# Side-Chain Substitutions in a Minibinder Against a Bacterial Endonuclease

The target was an endonuclease from Gammaproteobacteria.

Target sequence: MNWSVYIIIASDHSLYTGITTDICRRWKQHSDGKGGARYFRGRKPTWLAYFEPGHDRSTASRREAEIKKWPKQKKQALLQSDSNQVSQLNGLLPTAT

Starting minibinder: QRDRARLYRRRYGDSSYFFIRLKQDGRTYRLAFFVEASEISSPAARRRVTARFARFLRRRIPNLSPRLLRRVLRRFRRVLRQ

Computed backbone of the complex, before any changes:
């Protein structure tokens, strides 16, 4: 119940999809390069653009896998959909300068 | 503690991300809005994407001030023409 699916816009304009139980900790891991995904070794996380809470581990994993198969345009459309709950975070996360 | 909004455009290939930092009633919102090149190719397209942007903000920001929305939309329209 405390798993979330998220999408980060990276410095090269690519979209990174992940899951986490703690978005603030995960963002810090990716941003600091300490414990973050290898994806961010050659590019910076610039903006947390998508947040979909209310999952358990199983449903989050399936949703993550589903989104990862989508073409980039479909992922970009997801950012604008009603499923995006990123506004719940109230700017708690820093963004790239 | 004043209400405010800032909007930045970043072009990426054929598209743009608009990043919005908005503060209202002590709460801060950080939102990203995506625009395709085709959505800015004509005055009619720009009117449609502006309407879509307004709906996007209203859906994500509770009780969004009409004054603040008008400010953000004015800036959005200006930036789309650049």
């Amino acid at each position: 119940m405390n798993w979330s699916v998220y999408i980060i816009i990276a410095s090269d304009h690519s979209l990174y999809t992940g899951i986490t139980t703690d978005i603030c900790r995960r963002w810090k891991q990716h941003s600091d390069g300490k414990g973050g995904a290898r994806y961010f070794r050659g590019r910076k996380p610039t903006w947390l653009a998508y947040f979909e809470p209310g999952h358990d581990r199983s449903t989050a994993s399936r949703r993550e896998a589903e989104i990862k198969k989508w073409p980039k345009q479909k992922k970009q459309a997801l950012l604008q959909s009603d499923s995006n709950q990123v506004s719940q975070l109230n700017g708690l996360l820093p963004t790239a300068t | 503690q004043r209400d405010r909004a800032r909007l930045y455009r970043r072009r990426y290939g054929d598209s743009s991300y608009f990043f919005i930092r908005l503060k209202q009633d002590g709460r801060t919102y950080r939102l990203a809005f995506f625009v395709e090149a085709s959505e800015i190719s004509s005055p009619a397209a720009r009117r449609r994407v502006t309407a879509r942007f307004a709906r996007f903000l209203r859906r994500r920001i509770p009780n969004l001030s009409p004054r603040l929305l008008r400010r953000v939309l004015r800036r959005f329209r200006r930036v789309l023409r650049q």

All structures and changes in binding described here were computed, not measured.

## p.Arg10Gln/p.Arg30Lys/p.Glu36Arg/p.Phe56Leu

Binder Arg10 had no lasting contact, while Arg30 lay against target Trp47 and Gly91 and hydrogen-bonded to the Leu93 backbone. Glu36 bonded to target Gln73, and Phe56 rested on Gln80. The calculation strongly disfavored the combination. No reliable complex emerged, and no single substitution could be blamed.

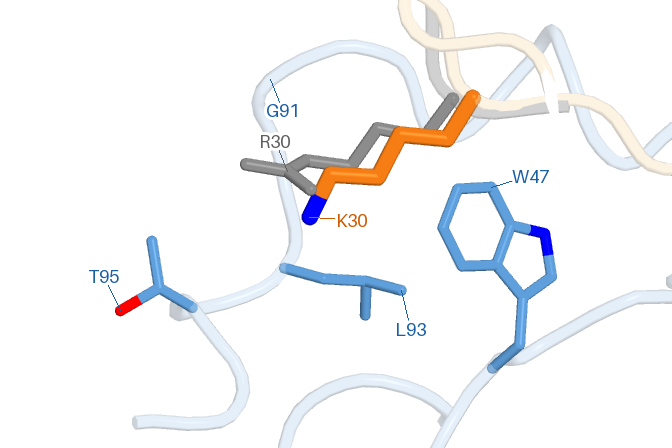
Position 30 in p.Arg30Lys near target Trp47, Gly91, Leu93 and Thr95, with the old side chain gray, the new one orange and target residues blue. Throughout, dashed lines are the polar contacts of just the one model drawn; the description keeps to bonds found in a majority of the models.

## p.Arg10Lys

This trial changed only Arg10, on the binder's first strand and free of steady contacts. The ranking was essentially unchanged. Lysine kept the charge and merely grazed target His13.

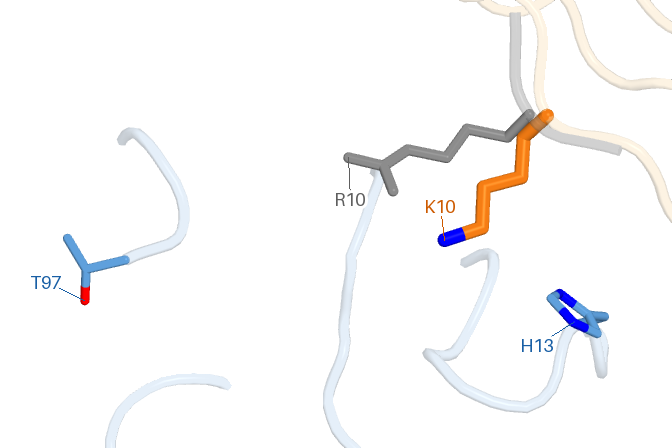
The p.Arg10Lys substitution with target His13 and Thr97.

## p.Leu31Asn

Leu31, on the binder's third strand, lay against target Ser87. The variant ranked worse. Asparagine only brushed target Trp47 and Ser87, and binder Thr28 lost its packing and backbone hydrogen bond with Gly91. A polar side chain here may have loosened the strand's seating.

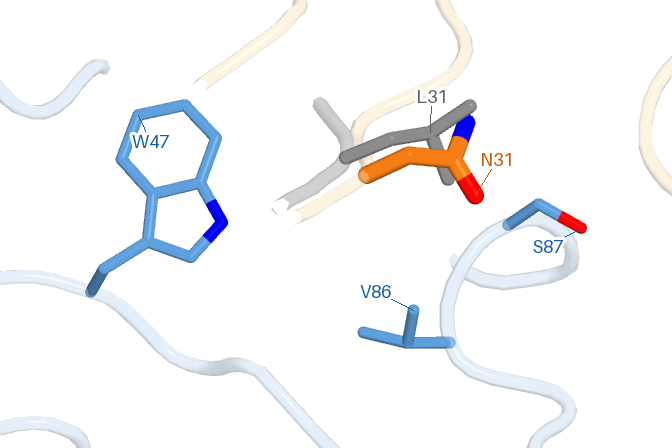
The p.Leu31Asn substitution with target Trp47, Val86 and Ser87.

## p.Tyr17Gln/p.Arg21Tyr/p.Arg30His/p.Glu36Gln

Binder Tyr17 covered target Ile9 and hydrogen-bonded to Gln76, while Arg21 skimmed Trp47, Thr95 and Ala96. Arg30 held target Trp47, Gly91 and Leu93, and Glu36 held Gln73. Together, the substitutions were predicted to diminish binding sharply. The binder could not be placed with confidence, leaving their separate effects unknown.

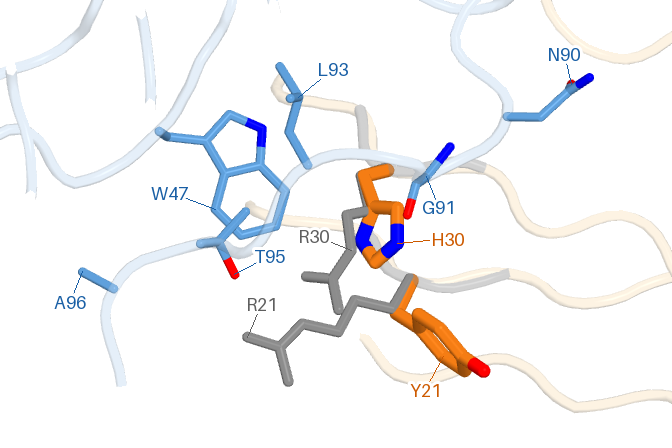
The p.Arg30His and p.Arg21Tyr substitutions, laid onto the earlier pose, near target Trp47, Gly91, Leu93 and Thr95.

## p.Arg30Trp

Here binder Arg30, which spanned target Trp47, Gly91 and the Leu93 backbone, was replaced alone. The variant ranked far worse and gave no dependable model of the complex. Arginine can lie along an aromatic ring while donating a hydrogen bond from its tip, a pairing that rigid tryptophan probably could not reproduce.

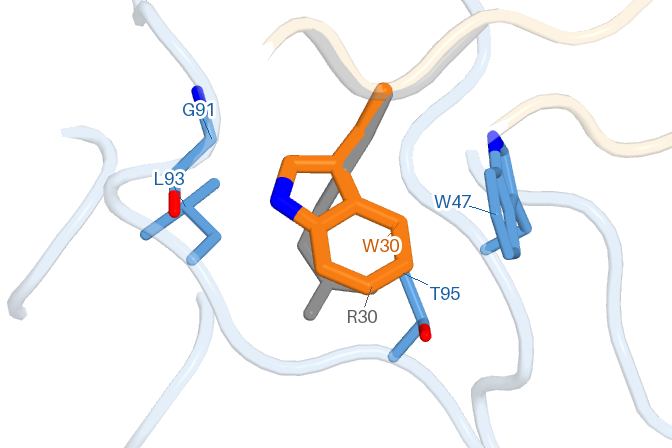
The p.Arg30Trp substitution, laid onto the earlier pose, with target Trp47, Gly91, Leu93 and Thr95.

## p.Tyr12His

Tyr12, on the binder's first strand, leaned against target His13. The calculation showed no real preference. Histidine kept that contact and hydrogen-bonded to target Lys72, apparently without net benefit.

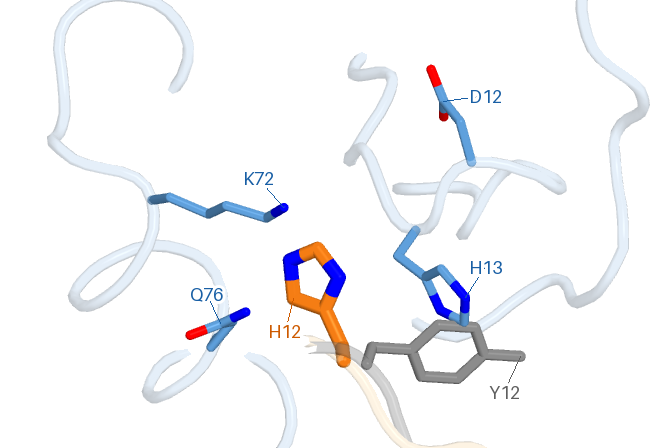
The p.Tyr12His substitution with target His13, Lys72 and Gln76.

## p.Arg21Thr

Arg21, on the binder's second strand, had only glancing contact with target Trp47, Thr95 and Ala96. Threonine was favored by the calculation and entered the working design. It just brushed Trp47, so contacts did not explain the gain; its preference for strands may have helped.

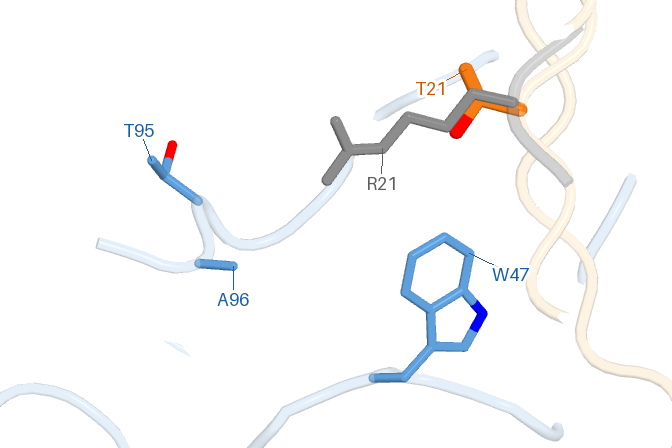
The p.Arg21Thr substitution with target Trp47, Thr95 and Ala96.

## p.Tyr17Trp

Tyr17, on the same binder strand, combined packing against target Ile9 with a hydrogen bond to Gln76. A large loss of binding was predicted. Tryptophan touched Ile9, Gln76 and Leu79 but made no such bond, suggesting that extra bulk could not replace a well-placed hydroxyl.

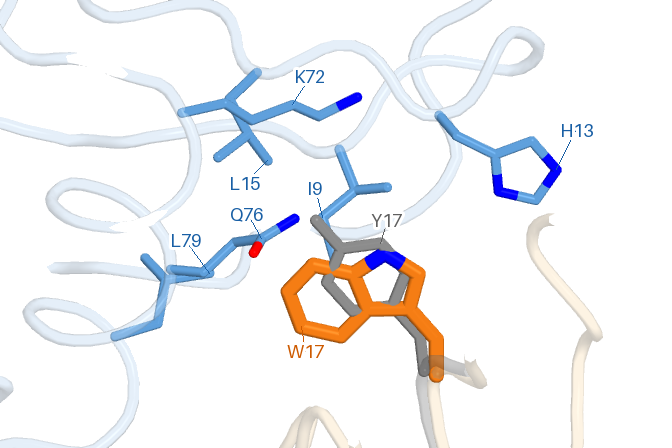
The p.Tyr17Trp substitution with target Ile9, Gln76 and Leu79.

## p.Tyr29Trp

Tyr29, on the binder's third strand, rested on target Ser87. This substitution ranked worse. Tryptophan kept the contact, and binder Arg27 gained a hydrogen bond to the Ser87 backbone, so the contacts left the decline unexplained.

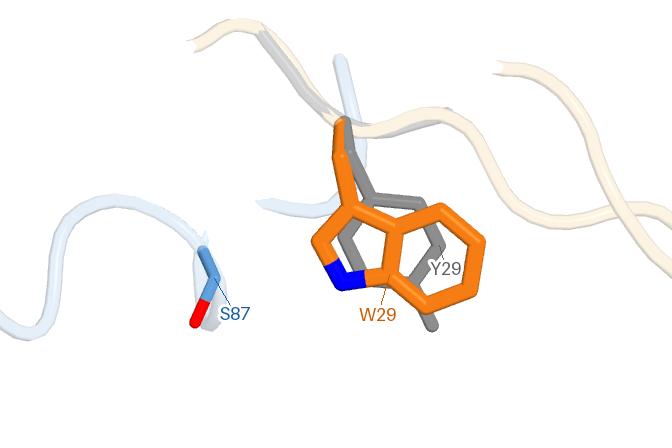
The p.Tyr29Trp substitution with target Ser87.

## p.Tyr12Asn

In the working design, Tyr12 touched both His13 and Lys72 of the target. Predicted binding stayed about level. Asparagine retained only the His13 contact, suggesting that the ring was dispensable.

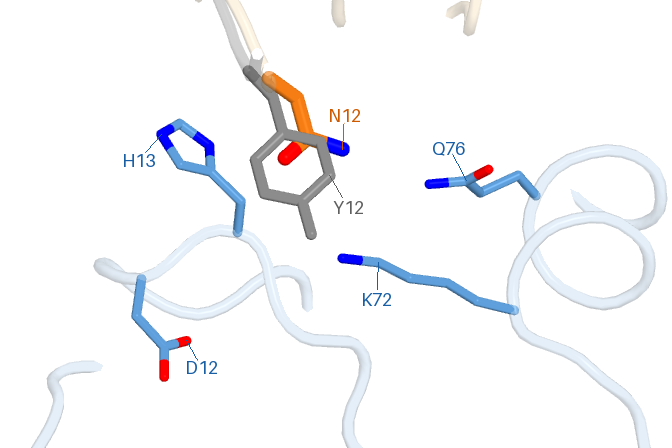
The p.Tyr12Asn substitution with target His13, Lys72 and Gln76.

## p.Tyr12Asp

The same binder tyrosine, against target His13 and Lys72, became aspartate. This was predicted to boost binding and was carried forward. Asp12 kept the His13 contact and formed a salt bridge with Lys72, while binder Arg30 gained contact with target Thr95. Since similarly sized asparagine and hydrogen-bonding histidine had brought no gain, the negative charge was the likely cause.

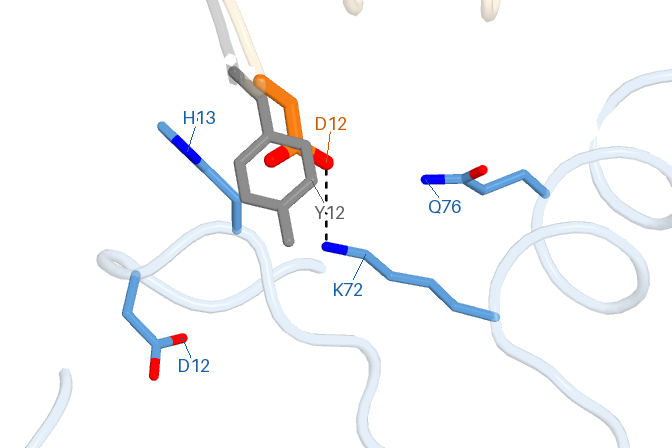
The p.Tyr12Asp substitution with target His13, Lys72 and Gln76.

## p.Gly26Asn/p.Leu31Phe/p.Phe33Trp/p.Phe56Arg

Binder Gly26, in a loop, grazed target Asn90. Leu31 met target Ser87, and Phe33 and Phe56 both lay against Gln80. The set ranked about the same and was not kept.

Asn26 still grazed Asn90, Phe31 extended to target Val86, and Trp33 and Arg56 stayed on Gln80, the arginine bonding to its backbone. Elsewhere, binder Arg60 exchanged bonds to target Gln80 and Ser87 for one to the Asp82 backbone. Gains and losses may have canceled.

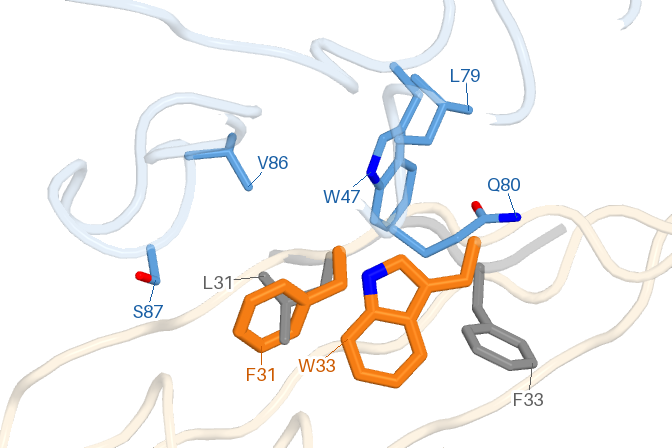
The p.Leu31Phe and p.Phe33Trp substitutions with target Trp47, Gln80, Val86 and Ser87.

## p.Tyr8Arg/p.Leu22Ile/p.Phe33Met/p.Arg60Gln

Binder Tyr8 skimmed target Thr97, Leu22 had no steady contact, and Phe33 lay on Gln80. Arg60, in the binder's second helix, hydrogen-bonded to the backbone of target Gln80 and Ser81 and, through its own backbone, to Ser87. The calculation favored the variant, and all four substitutions joined the working design.

Arg8 brushed target Trp47, Ile22 remained out of contact, and Met33 stayed on Gln80. Gln60 settled against target Ser87, bonding to its side chain and to the backbone of Asn84 and Ser87. Binder Tyr17 gained contact with target Leu79 and a bond to the His13 backbone, while Asp12 left His13 and bonded to Gln76. Glutamine's amide, both donor and acceptor, plausibly suited its polar surroundings, but no substitution was tested alone.

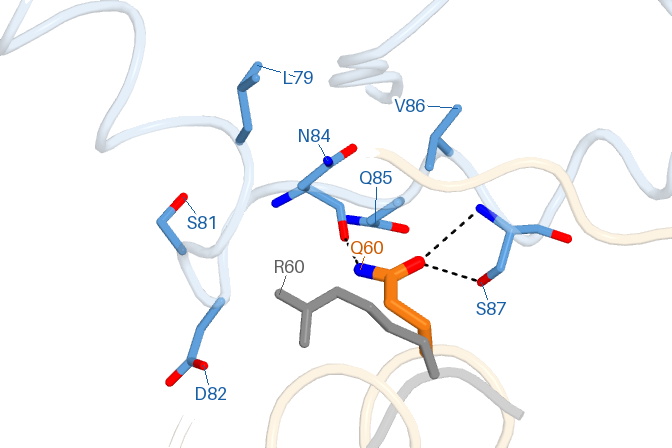
The p.Arg60Gln substitution with target Ser81, Asp82, Asn84 and Ser87.

## p.Asp25Asn

Asp25 occupied a binder loop without lasting target contact. The calculation was indifferent to the change. Asparagine also stayed clear of the target, so charge there seemed unimportant.

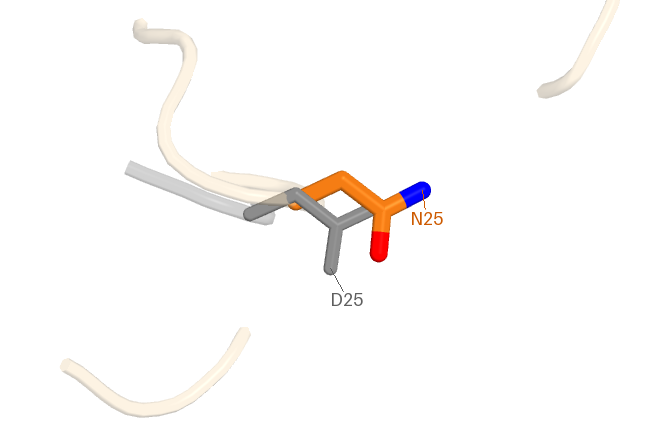
The p.Asp25Asn substitution, with no target residue close enough to be drawn.

## p.Asp12Asn/p.Phe34Arg/p.Glu36Gln/p.Arg59Ser

Binder Asp12 paired with target Lys72 and bonded to Gln76. Phe34 lay against target Gln76 with its backbone bonded to Gln80, Glu36 engaged Gln73, and Arg59 formed a salt bridge with Asp82. The variant ranked far worse, with no trustworthy placement. Removing the charges behind both salt bridges, along with an aromatic contact, probably cost too much at once.

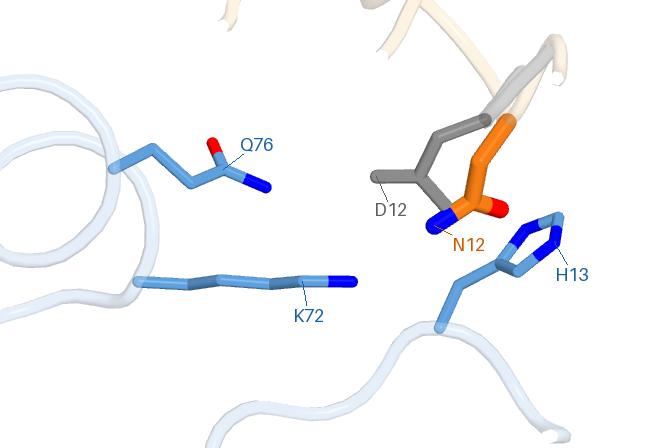
The p.Asp12Asn substitution, laid onto the earlier pose, with target His13, Lys72 and Gln76.

## p.Asp12Tyr/p.Tyr17Phe/p.Arg30Gly/p.Leu31Arg

Binder Asp12 held target Lys72 and Gln76, and Tyr17 engaged Ile9, His13, Gln76 and Leu79. Arg30 met target Trp47 and Leu93, while the Leu31 backbone bonded to Trp47. This set was heavily disfavored by the calculation.

The binder was modeled in a different position, with Tyr12 on target Cys24, Phe17 on Cys24 and Trp27, Arg31 on Ala49 and Leu79, and Gly30 making only faint contact. Losing several anchors together probably undid the original arrangement.

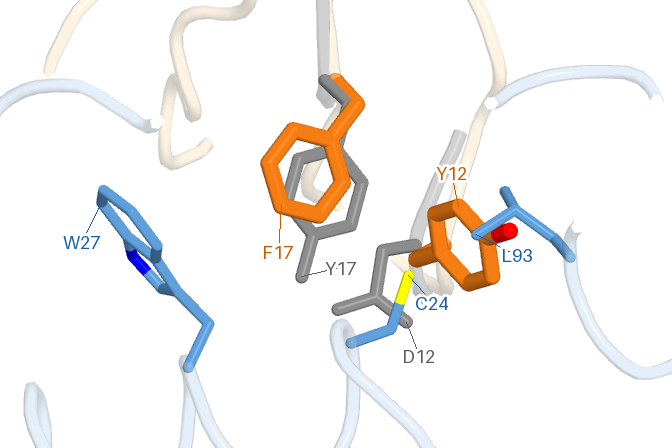
The p.Tyr17Phe and p.Asp12Tyr substitutions, with the old binder laid onto the new pose, near target Cys24, Trp27 and Leu93.

## The final design

The best design carried p.Tyr8Arg/p.Tyr12Asp/p.Arg21Thr/p.Leu22Ile/p.Phe33Met/p.Arg60Gln. It ranked far better than the start, and its interface was predicted with confidence.

Final minibinder: QRDRARLRRRRDGDSSYFFITIKQDGRTYRLAMFVEASEISSPAARRRVTARFARFLRRQIPNLSPRLLRRVLRRFRRVLRQ

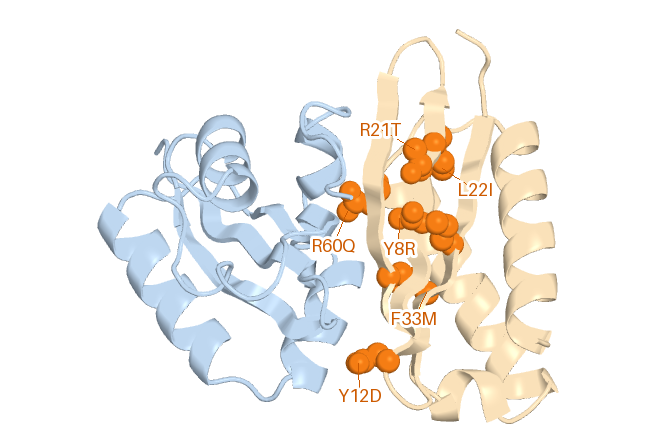
The whole final complex, with the target pale blue, the binder pale orange and side chains that differ from the start as orange spheres.

## What the target wants from a binder

The predictions favored keeping binder Arg30 against target Trp47 and the Leu93 backbone, and Tyr17 over Ile9 with its hydroxyl available to Gln76. Every variant that altered either ranked far worse, though only tryptophan was tested alone. They also favored aspartate at binder position 12, facing target Lys72, threonine over arginine at 21, and a nonpolar residue at 31, beside a strand segment whose backbone bonded to the target.

Evidence elsewhere came from combined substitutions. It supported glutamine at binder position 60, near target Asn84 and Ser87, and nonpolar packing from 33 onto Gln80. It also suggested retaining binder Phe34 on target Gln76, Glu36 at Gln73 and Arg59 opposite Asp82. The calculations argued against tryptophan at binder positions 17, 29 and 30, asparagine at 31, and removing several anchoring contacts at once.